A serine at the very end of the target chain sits where both chains of an antibody Fv can reach it. The target is small ribosomal subunit protein uS17 from the Parcubacteria group, and the site consists of several strands and an adjoining loop.

Target sequence: MKNTKESQSTTVKSTAKKRQFTGVVESVSESKTIRVRVKTQKMHKKYRKQYTESTKYAVHDEKEQAIIGNTVVFEECRPLSKSKRWRLISVIS

Starting Fv: VH: EVQLVQSGAEVKKPGSSVKVSCKASGGSIRNALISWVRQAPGQGLEWMGAIVLEIDKTNYAQKFQGRVTITADESTSTAYMELSSLRSEDTAVYYCARRELQIPGPEYWGQGTLVTVSS VL: NFMLTQPHSVSESPGKTVTISCTRSSGSIASQPVQWYQQRPGSAPTTVIYENDKRASGVPDRFSGSIDSSSNSASLTISGLKTEDEADYYCQSVDKKTAEAIFGGGTKLTVL

Co-folded model of the target and the binder:
Amino acid sequence: MKNTKESQSTTVKSTAKKRQFTGVVESVSESKTIRVRVKTQKMHKKYRKQYTESTKYAVHDEKEQAIIGNTVVFEECRPLSKSKRWRLISVIS
Amino acid sequence: EVQLVQSGAEVKKPGSSVKVSCKASGGSIRNALISWVRQAPGQGLEWMGAIVLEIDKTNYAQKFQGRVTITADESTSTAYMELSSLRSEDTAVYYCARRELQIPGPEYWGQGTLVTVSS
Amino acid sequence: NFMLTQPHSVSESPGKTVTISCTRSSGSIASQPVQWYQQRPGSAPTTVIYENDKRASGVPDRFSGSIDSSSNSASLTISGLKTEDEADYYCQSVDKKTAEAIFGGGTKLTVL
Repeated sequence: MKNTKESQSTTVKSTAKKRQFTGVVESVSESKTIRVRVKTQKMHKKYRKQYTESTKYAVHDEKEQAIIGNTVVFEECRPLSKSKRWRLISVIS
Repeated sequence: EVQLVQSGAEVKKPGSSVKVSCKASGGSIRNALISWVRQAPGQGLEWMGAIVLEIDKTNYAQKFQGRVTITADESTSTAYMELSSLRSEDTAVYYCARRELQIPGPEYWGQGTLVTVSS
Repeated sequence: NFMLTQPHSVSESPGKTVTISCTRSSGSIASQPVQWYQQRPGSAPTTVIYENDKRASGVPDRFSGSIDSSSNSASLTISGLKTEDEADYYCQSVDKKTAEAIFGGGTKLTVL
């Protein structure tokens, strides 16, 4: 749940929570920067079928914790450089 | 539920090679990390290597470097582990294991393949 | 590579609690996630804990995992022991320097 009636629910997280993504580390060749591939399933409106989209993110890894092939969680953060606005939260495996 | 089905038991002579297959049901292996782990009789688990097809990466345990080759065929959803220059010490059950790359979750294991190396 | 050291065997009575330790020899236990696998006699391993403390689907909540930076170790705790818990248990982590998965030596749990 949610609420029983319930609603609805549609509780929107409008507080200061940052967007988080999970993906696989594809590259660690830059100092304190990992490249993470995130796949999302989307629905094709016309055919009502799911398809997968893939996006790459530059993610800051301050402790250089991640290795290629790790699954990681990262979140939106204040820009650390011109192109880097994501920060590593955890290495899942 | 994800299933991994491995090829059947094999008996091999020293000096030969063995190639064990691991077929995944329930989705493409491109989205997974596939590991190979062996277990000699009465012994513990020993990691041999892994492949992540999505990013074209393989990694091998130093102990097996030069003797093990791990490959995958996306069209058949099958991963392979080939071990060459077999010795009696390579007698073991060989397992494959799968972890999803894009979501948190546990590894799922195949049923194991017994490889016996004897003269 | 570092080693993960587990006791060779532990035993305890049904209904009691057992903790199986997994001590990392060098580098931090927190540097990469720890998994725990259960292997019953004659069977393939199955995952019971992943990401240090997350239970795999279908694993009873009497299984729990943790890590402790001060002792540089991980622990698997099984409360309310049942005879079906009798199995070998392995911890596993990754050596960041080599990208190799490292297994502990395994612990045989006997339920008396």

All structures and binding effects here are model predictions, and experiments might show otherwise. Binder residues are marked HC (heavy chain) or LC (light chain) and numbered sequentially along each chain, rather than by an antibody scheme. Each mutant is made from, and compared with, the best design so far, called the incumbent.

## Mutant 1: LC P33→Y

The LC P33→Y form of the binder is predicted to grip the target less tightly. This CDR-L1 proline rests against target V91, I92 and S93. With tyrosine, the model cannot place the binder reliably, perhaps because the large ring lacks room.

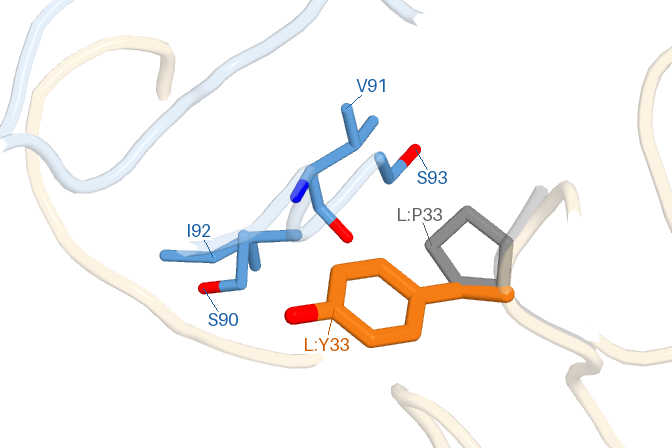
LC P33→Y overlaid on the incumbent's pose, with the old side chain gray, the new one orange and target S90 to S93 blue. Dashes in these pictures mark polar contacts in a single prediction; only those that persist from model to model count as bonds in the text.

## Mutant 2: LC P33→N

For LC P33→N, the computed result is a loss of binding relative to the incumbent. Asparagine is much smaller than tyrosine, yet the pose is again uncertain. Bulk alone cannot explain both results, so proline's rigid, nonpolar ring probably suits target V91 and I92.

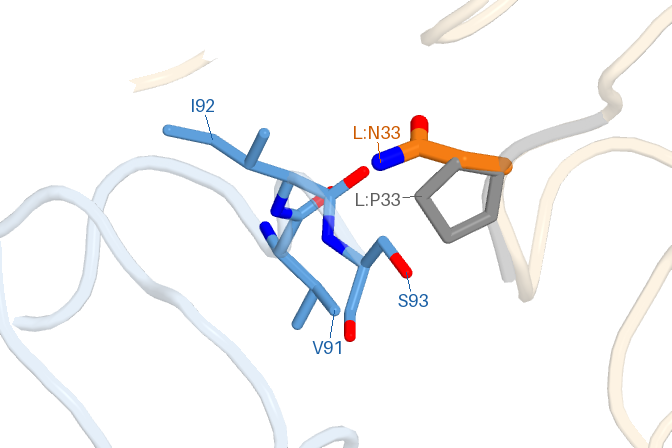
LC P33→N overlaid on the incumbent's pose, beside target V91, I92 and S93.

## Mutant 3: HC V52→I

If you make HC V52→I, predicted binding goes up. Valine in this CDR-H2 position has no consistent partner, whereas isoleucine, one carbon larger, reaches target G69. Glycine leaves its backbone exposed, and covering it plausibly helps. This mutant becomes the incumbent.

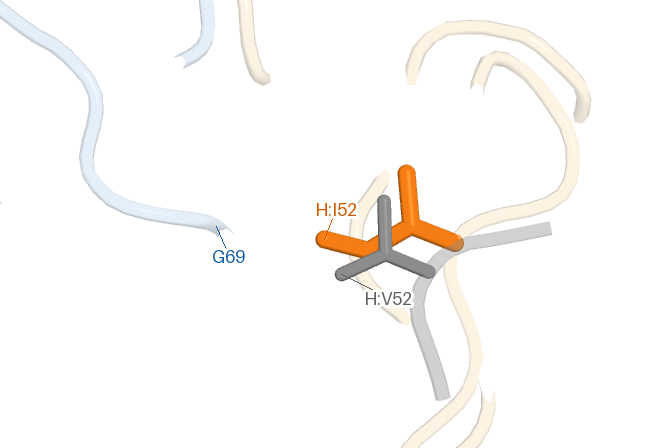
HC V52→I beside target G69.

## Mutant 4: HC I55→H

Were the binder to take on HC I55→H, the expected result would be a loss of binding. Histidine, like isoleucine, lies against target E26, but the pose shifts. HC I52 leaves target G69, and HC E54 loses its packing and salt bridge with target R37. Accommodating the ring seems to cost its CDR-H2 neighbours their contacts.

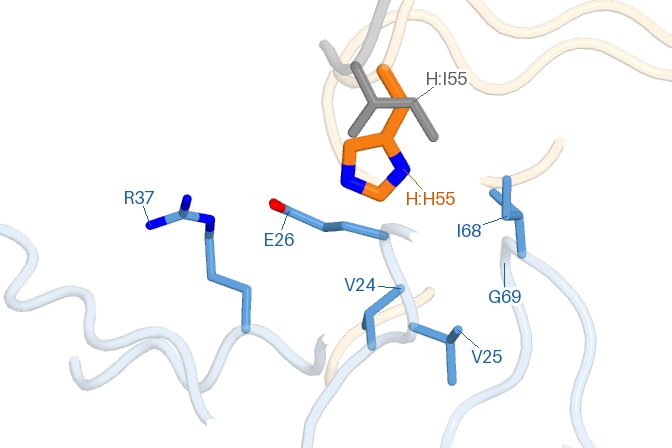
HC I55→H among target V24, E26, R37, I68 and G69.

## Mutant 5: HC Q102→S

HC Q102→S: a worse binder, by prediction. The CDR-H3 glutamine lies against target K39 and hydrogen-bonds to its backbone. Serine only grazes target T22, G23, V24, R37 and T71, and appears too short to engage this patch.

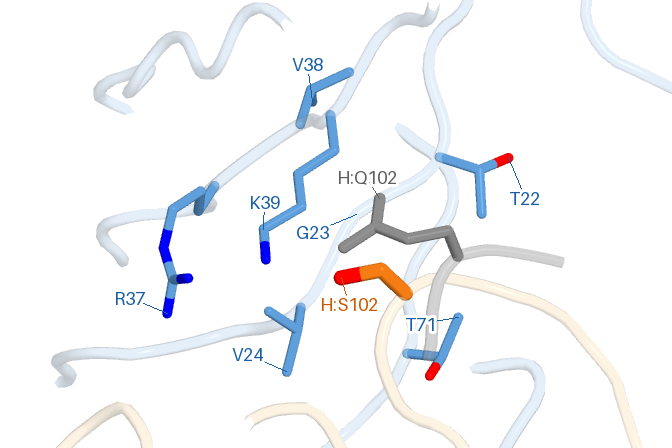
HC Q102→S near target T22 to V24, R37 to K39 and T71.

## Mutant 6: HC L33→E and HC K57→L

Per the model, HC L33→E with HC K57→L probably boosts affinity. HC position 33 goes from brushing target G69 to having no stable contact. HC L57 rests on target I68, as the lysine did, and HC I55 gains packing against target V24. Removing a charge beside nonpolar I68 could help, but neither mutation can be credited separately. Both are carried forward.

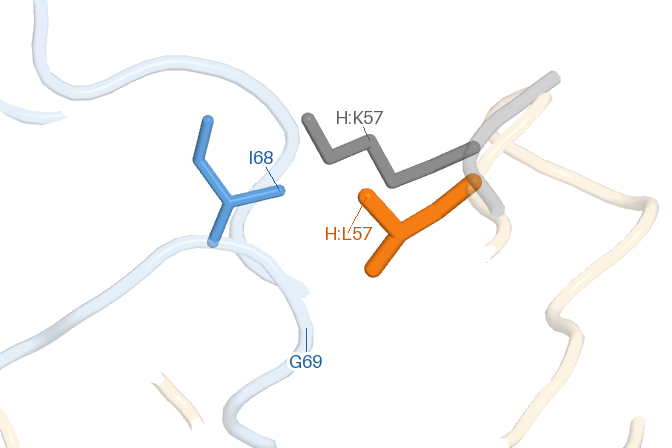
HC K57→L beside target I68 and G69.

## Mutant 7: LC A99→M

The LC A99→M form is predicted to grip the target far less tightly. The CDR-L3 alanine only skims target I67, yet methionine leaves no dependable pose. A faint contact may mark a narrow gap with no space for a longer side chain.

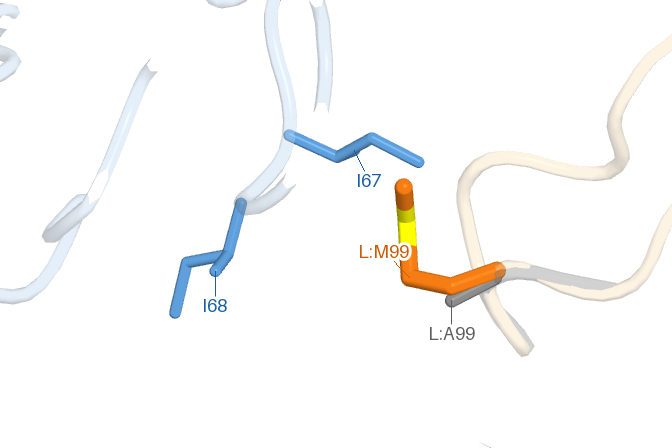
LC A99→M overlaid on the incumbent's pose, beside target I67 and I68.

## Mutant 8: HC L57→Q

For HC L57→Q, computed binding is roughly at parity with the incumbent. Glutamine keeps the contact with target I68, suggesting that a strictly nonpolar side chain is unnecessary here. Leucine stays.

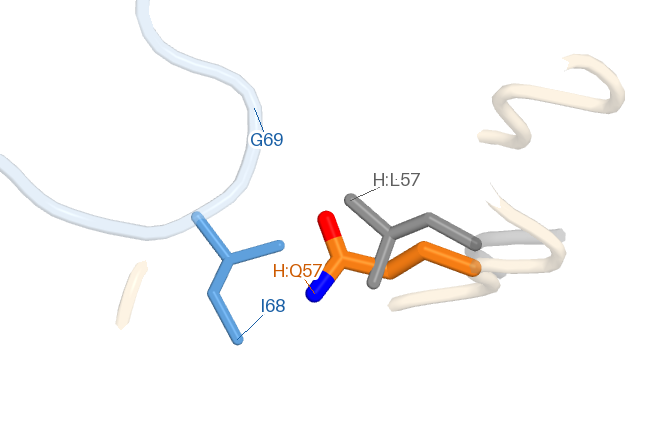
HC L57→Q beside target I68 and G69.

## Mutant 9: HC R99→Y and LC K96→D

If you make HC R99→Y and LC K96→D, predicted binding goes down sharply. The CDR-H3 arginine hydrogen-bonds to target T71, S93 and the G69 backbone. The CDR-L3 lysine lies along target Q65 and I67 and bonds to the E64 backbone. The mutant has no reliable pose. Neither replacement offers the same flexible reach and donor groups, so either could be responsible.

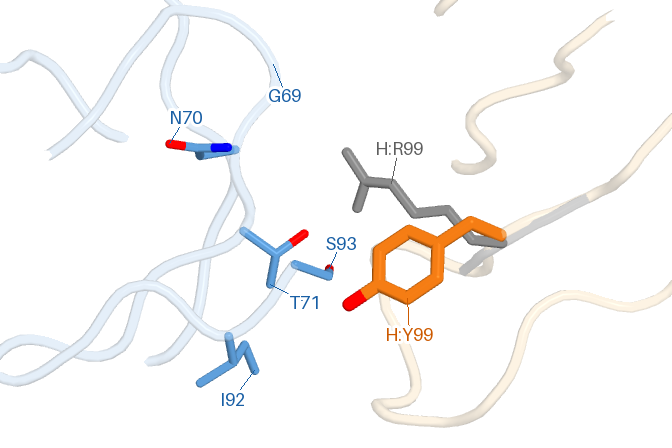
HC R99→Y overlaid on the incumbent's pose, near target G69, N70, T71, I92 and S93.

## Mutant 10: HC I55→W

Were the binder to take on HC I55→W, the expected result would be a large loss of binding. Isoleucine now sits against target V24 and E26, while tryptophan yields no convincing placement. Taken with histidine, this suggests that rings fit the space poorly.

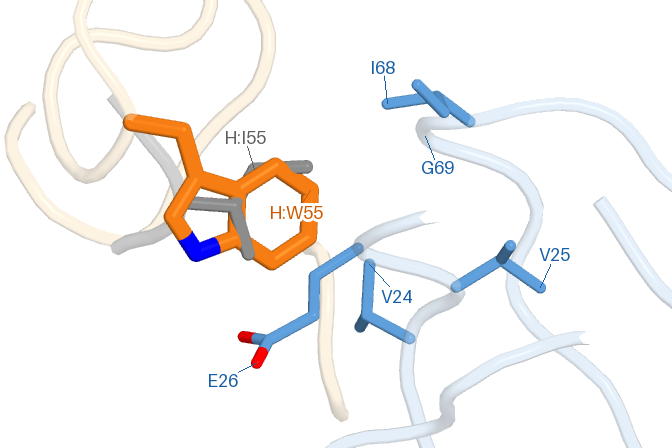
HC I55→W among target V24, V25, E26, I68 and G69.

## Mutant 11: HC R99→S

HC R99→S: a far worse binder in the model. No trustworthy pose emerges, and this time the arginine alone has changed. Serine can form hydrogen bonds, but presumably cannot span target G69, T71 and S93 as arginine's long chain and broad guanidinium group do.

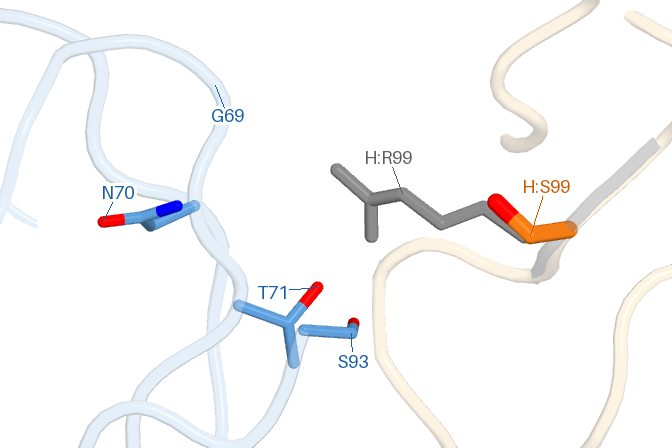
HC R99→S overlaid on the incumbent's pose, near target G69, N70, T71 and S93.

## Mutant 12: HC R99→L and HC P104→Y

Per the model, HC R99→L with HC P104→Y probably lowers affinity greatly. Leucine's side chain cannot supply arginine's hydrogen bonds, and tyrosine replaces a compact proline lying against target I92. The pose is unresolved. Losing arginine could explain the drop, so the tyrosine's own effect remains unknown.

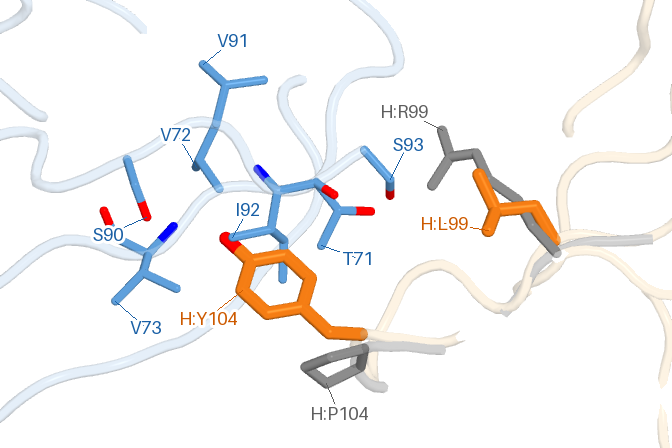
HC R99→L and HC P104→Y overlaid on the incumbent's pose, near target T71 to V73 and S90 to S93.

## Mutant 13: HC R30→K

The HC R30→K form is predicted to grip the target about as tightly. This CDR-H1 arginine has no lasting contact, and lysine merely brushes target K39. Swapping like charges at the rim apparently matters little, and arginine stays.

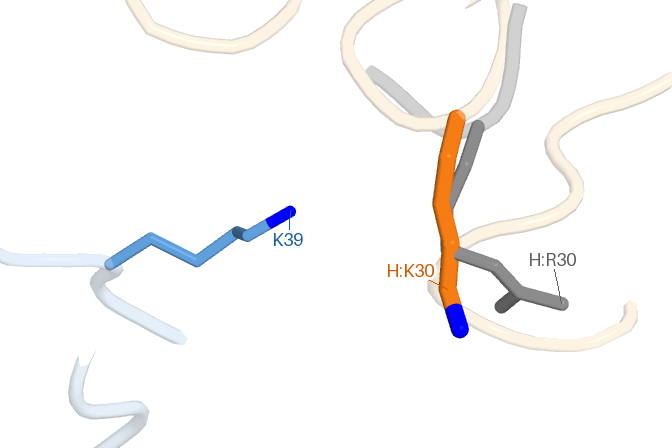
HC R30→K near target K39.

## Mutant 14: HC Q102→F

For HC Q102→F, the computed result is a gain in binding over the incumbent. Glutamine at this stage hydrogen-bonds to the backbone of target T22 and K39 and lies against G23, V38 and K39. Phenylalanine gives up the bonds, keeps the packing and adds target V24. A flat ring over a glycine flanked by valines seems to outweigh the polar contacts. This mutant becomes the incumbent.

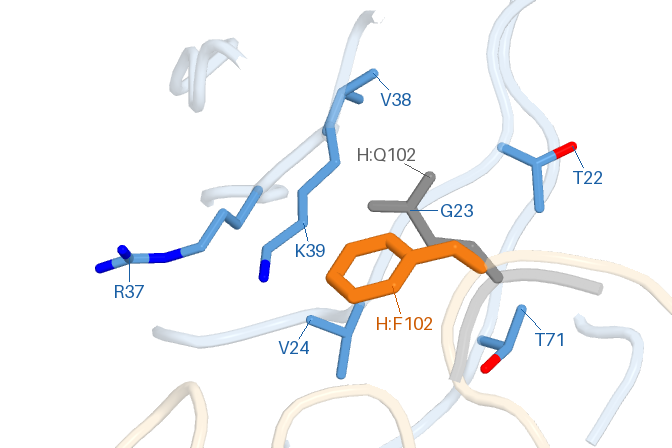
HC Q102→F among target T22, G23, V24, V38 and K39.

## Mutant 15: HC N31→D and HC E54→L

If you make HC N31→D and HC E54→L, predicted binding more or less stays put. HC position 31 trades a hydrogen bond to target K39 for packing and a salt bridge. HC position 54 loses its salt bridges to target R37 and K39, keeping only packing on R37. The effects may cancel, and neither mutation is kept.

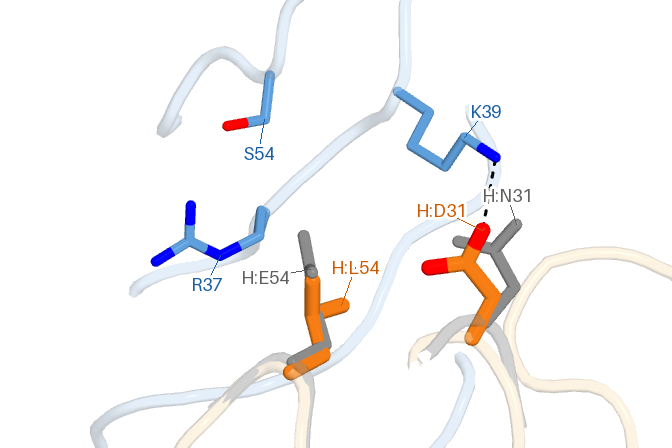
HC N31→D and HC E54→L near target R37, K39 and S54.

## Mutant 16: LC Q32→F

Were the binder to take on LC Q32→F, little change in binding would be expected. Glutamine hydrogen-bonds to target N70 and the Q65 backbone, whereas phenylalanine leans on target V91 and S93. LC A30 also loses its backbone bond to target Q65, and LC P33 its contact with target S93. The new packing seems only to offset these losses, and glutamine stays.

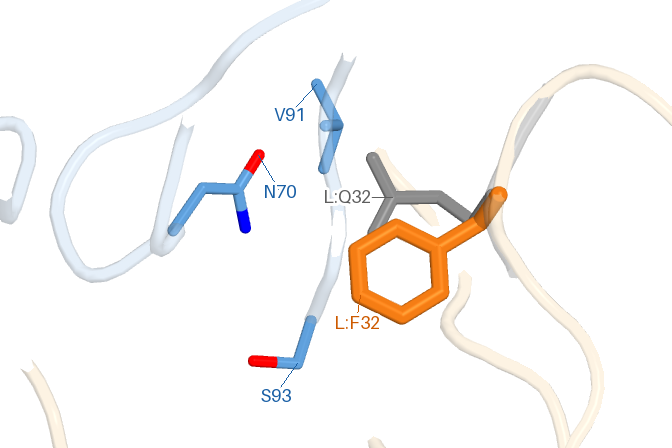
LC Q32→F near target N70, V91 and S93, with the incumbent overlaid on the mutant's pose.

## Mutant 17: HC A32→S

HC A32→S: essentially no change in predicted binding. Neither side chain consistently meets the target, so the added hydroxyl has no evident partner there. Alanine stays.

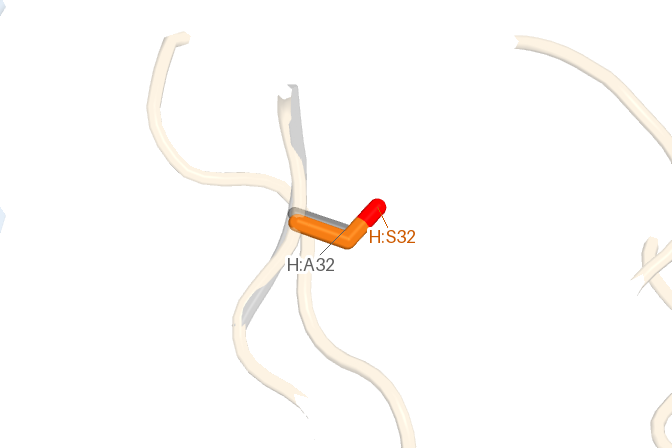
HC A32→S, with no target residue close enough to draw.

## Mutant 18: HC F102→I

Per the model, HC F102→I probably lowers affinity. Where phenylalanine covers target G23, V24, V38 and K39, isoleucine retains only G23, and neighbouring HC L101 loses its packing on target V24. Nonpolar character alone appears insufficient without the ring's breadth.

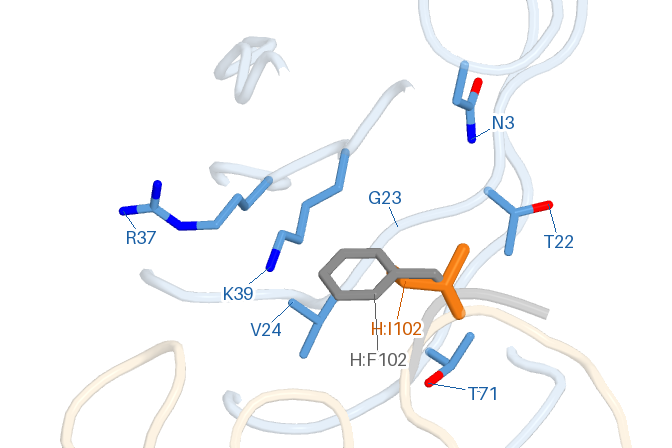
HC F102→I near target G23, V24, R37 and K39.

## The best design and what the target wants

Mutant 14 is the best overall and is predicted to bind far better than the start, with a confidently modelled interface. It carries HC L33→E, HC V52→I, HC K57→L and HC Q102→F.

Final Fv: VH: EVQLVQSGAEVKKPGSSVKVSCKASGGSIRNAEISWVRQAPGQGLEWMGAIILEIDLTNYAQKFQGRVTITADESTSTAYMELSSLRSEDTAVYYCARRELFIPGPEYWGQGTLVTVSS VL: NFMLTQPHSVSESPGKTVTISCTRSSGSIASQPVQWYQQRPGSAPTTVIYENDKRASGVPDRFSGSIDSSSNSASLTISGLKTEDEADYYCQSVDKKTAEAIFGGGTKLTVL

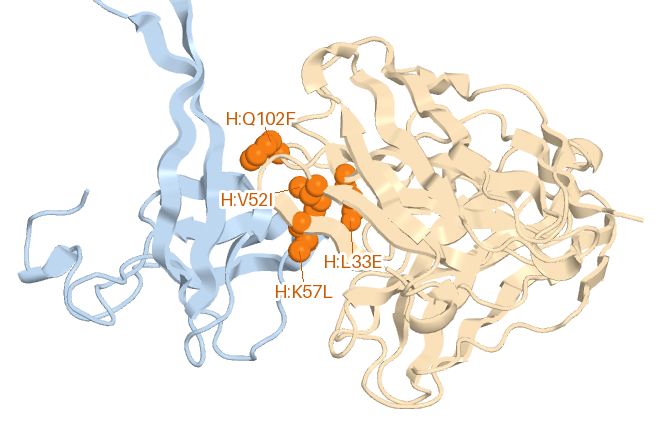
The final complex, with the target pale blue, the binder pale orange and side chains that differ from the start as orange spheres.

The predictions favor a polar anchor surrounded by closely fitted packing. The anchor is arginine at HC 99, bonding to target G69, T71 and S93; every mutant lacking it fares far worse. Around it, they favor a broad aromatic ring at HC 102 over target G23, V24, V38 and K39, isoleucine at HC 52 against target G69, isoleucine at HC 55 against target V24 and E26, and proline at LC 33 on the target's last strand.

There is more freedom elsewhere. HC 57 accepts leucine or glutamine against target I68, and LC 32 accepts glutamine's hydrogen bonds or phenylalanine's packing. An acidic partner for target K39 can apparently come from HC 54 or HC 31.

The predictions argue against rings at HC 55, a long side chain at LC 99, tyrosine or asparagine at LC 33, and side chains at HC 102 too small to cover the target's glycine and valine patch.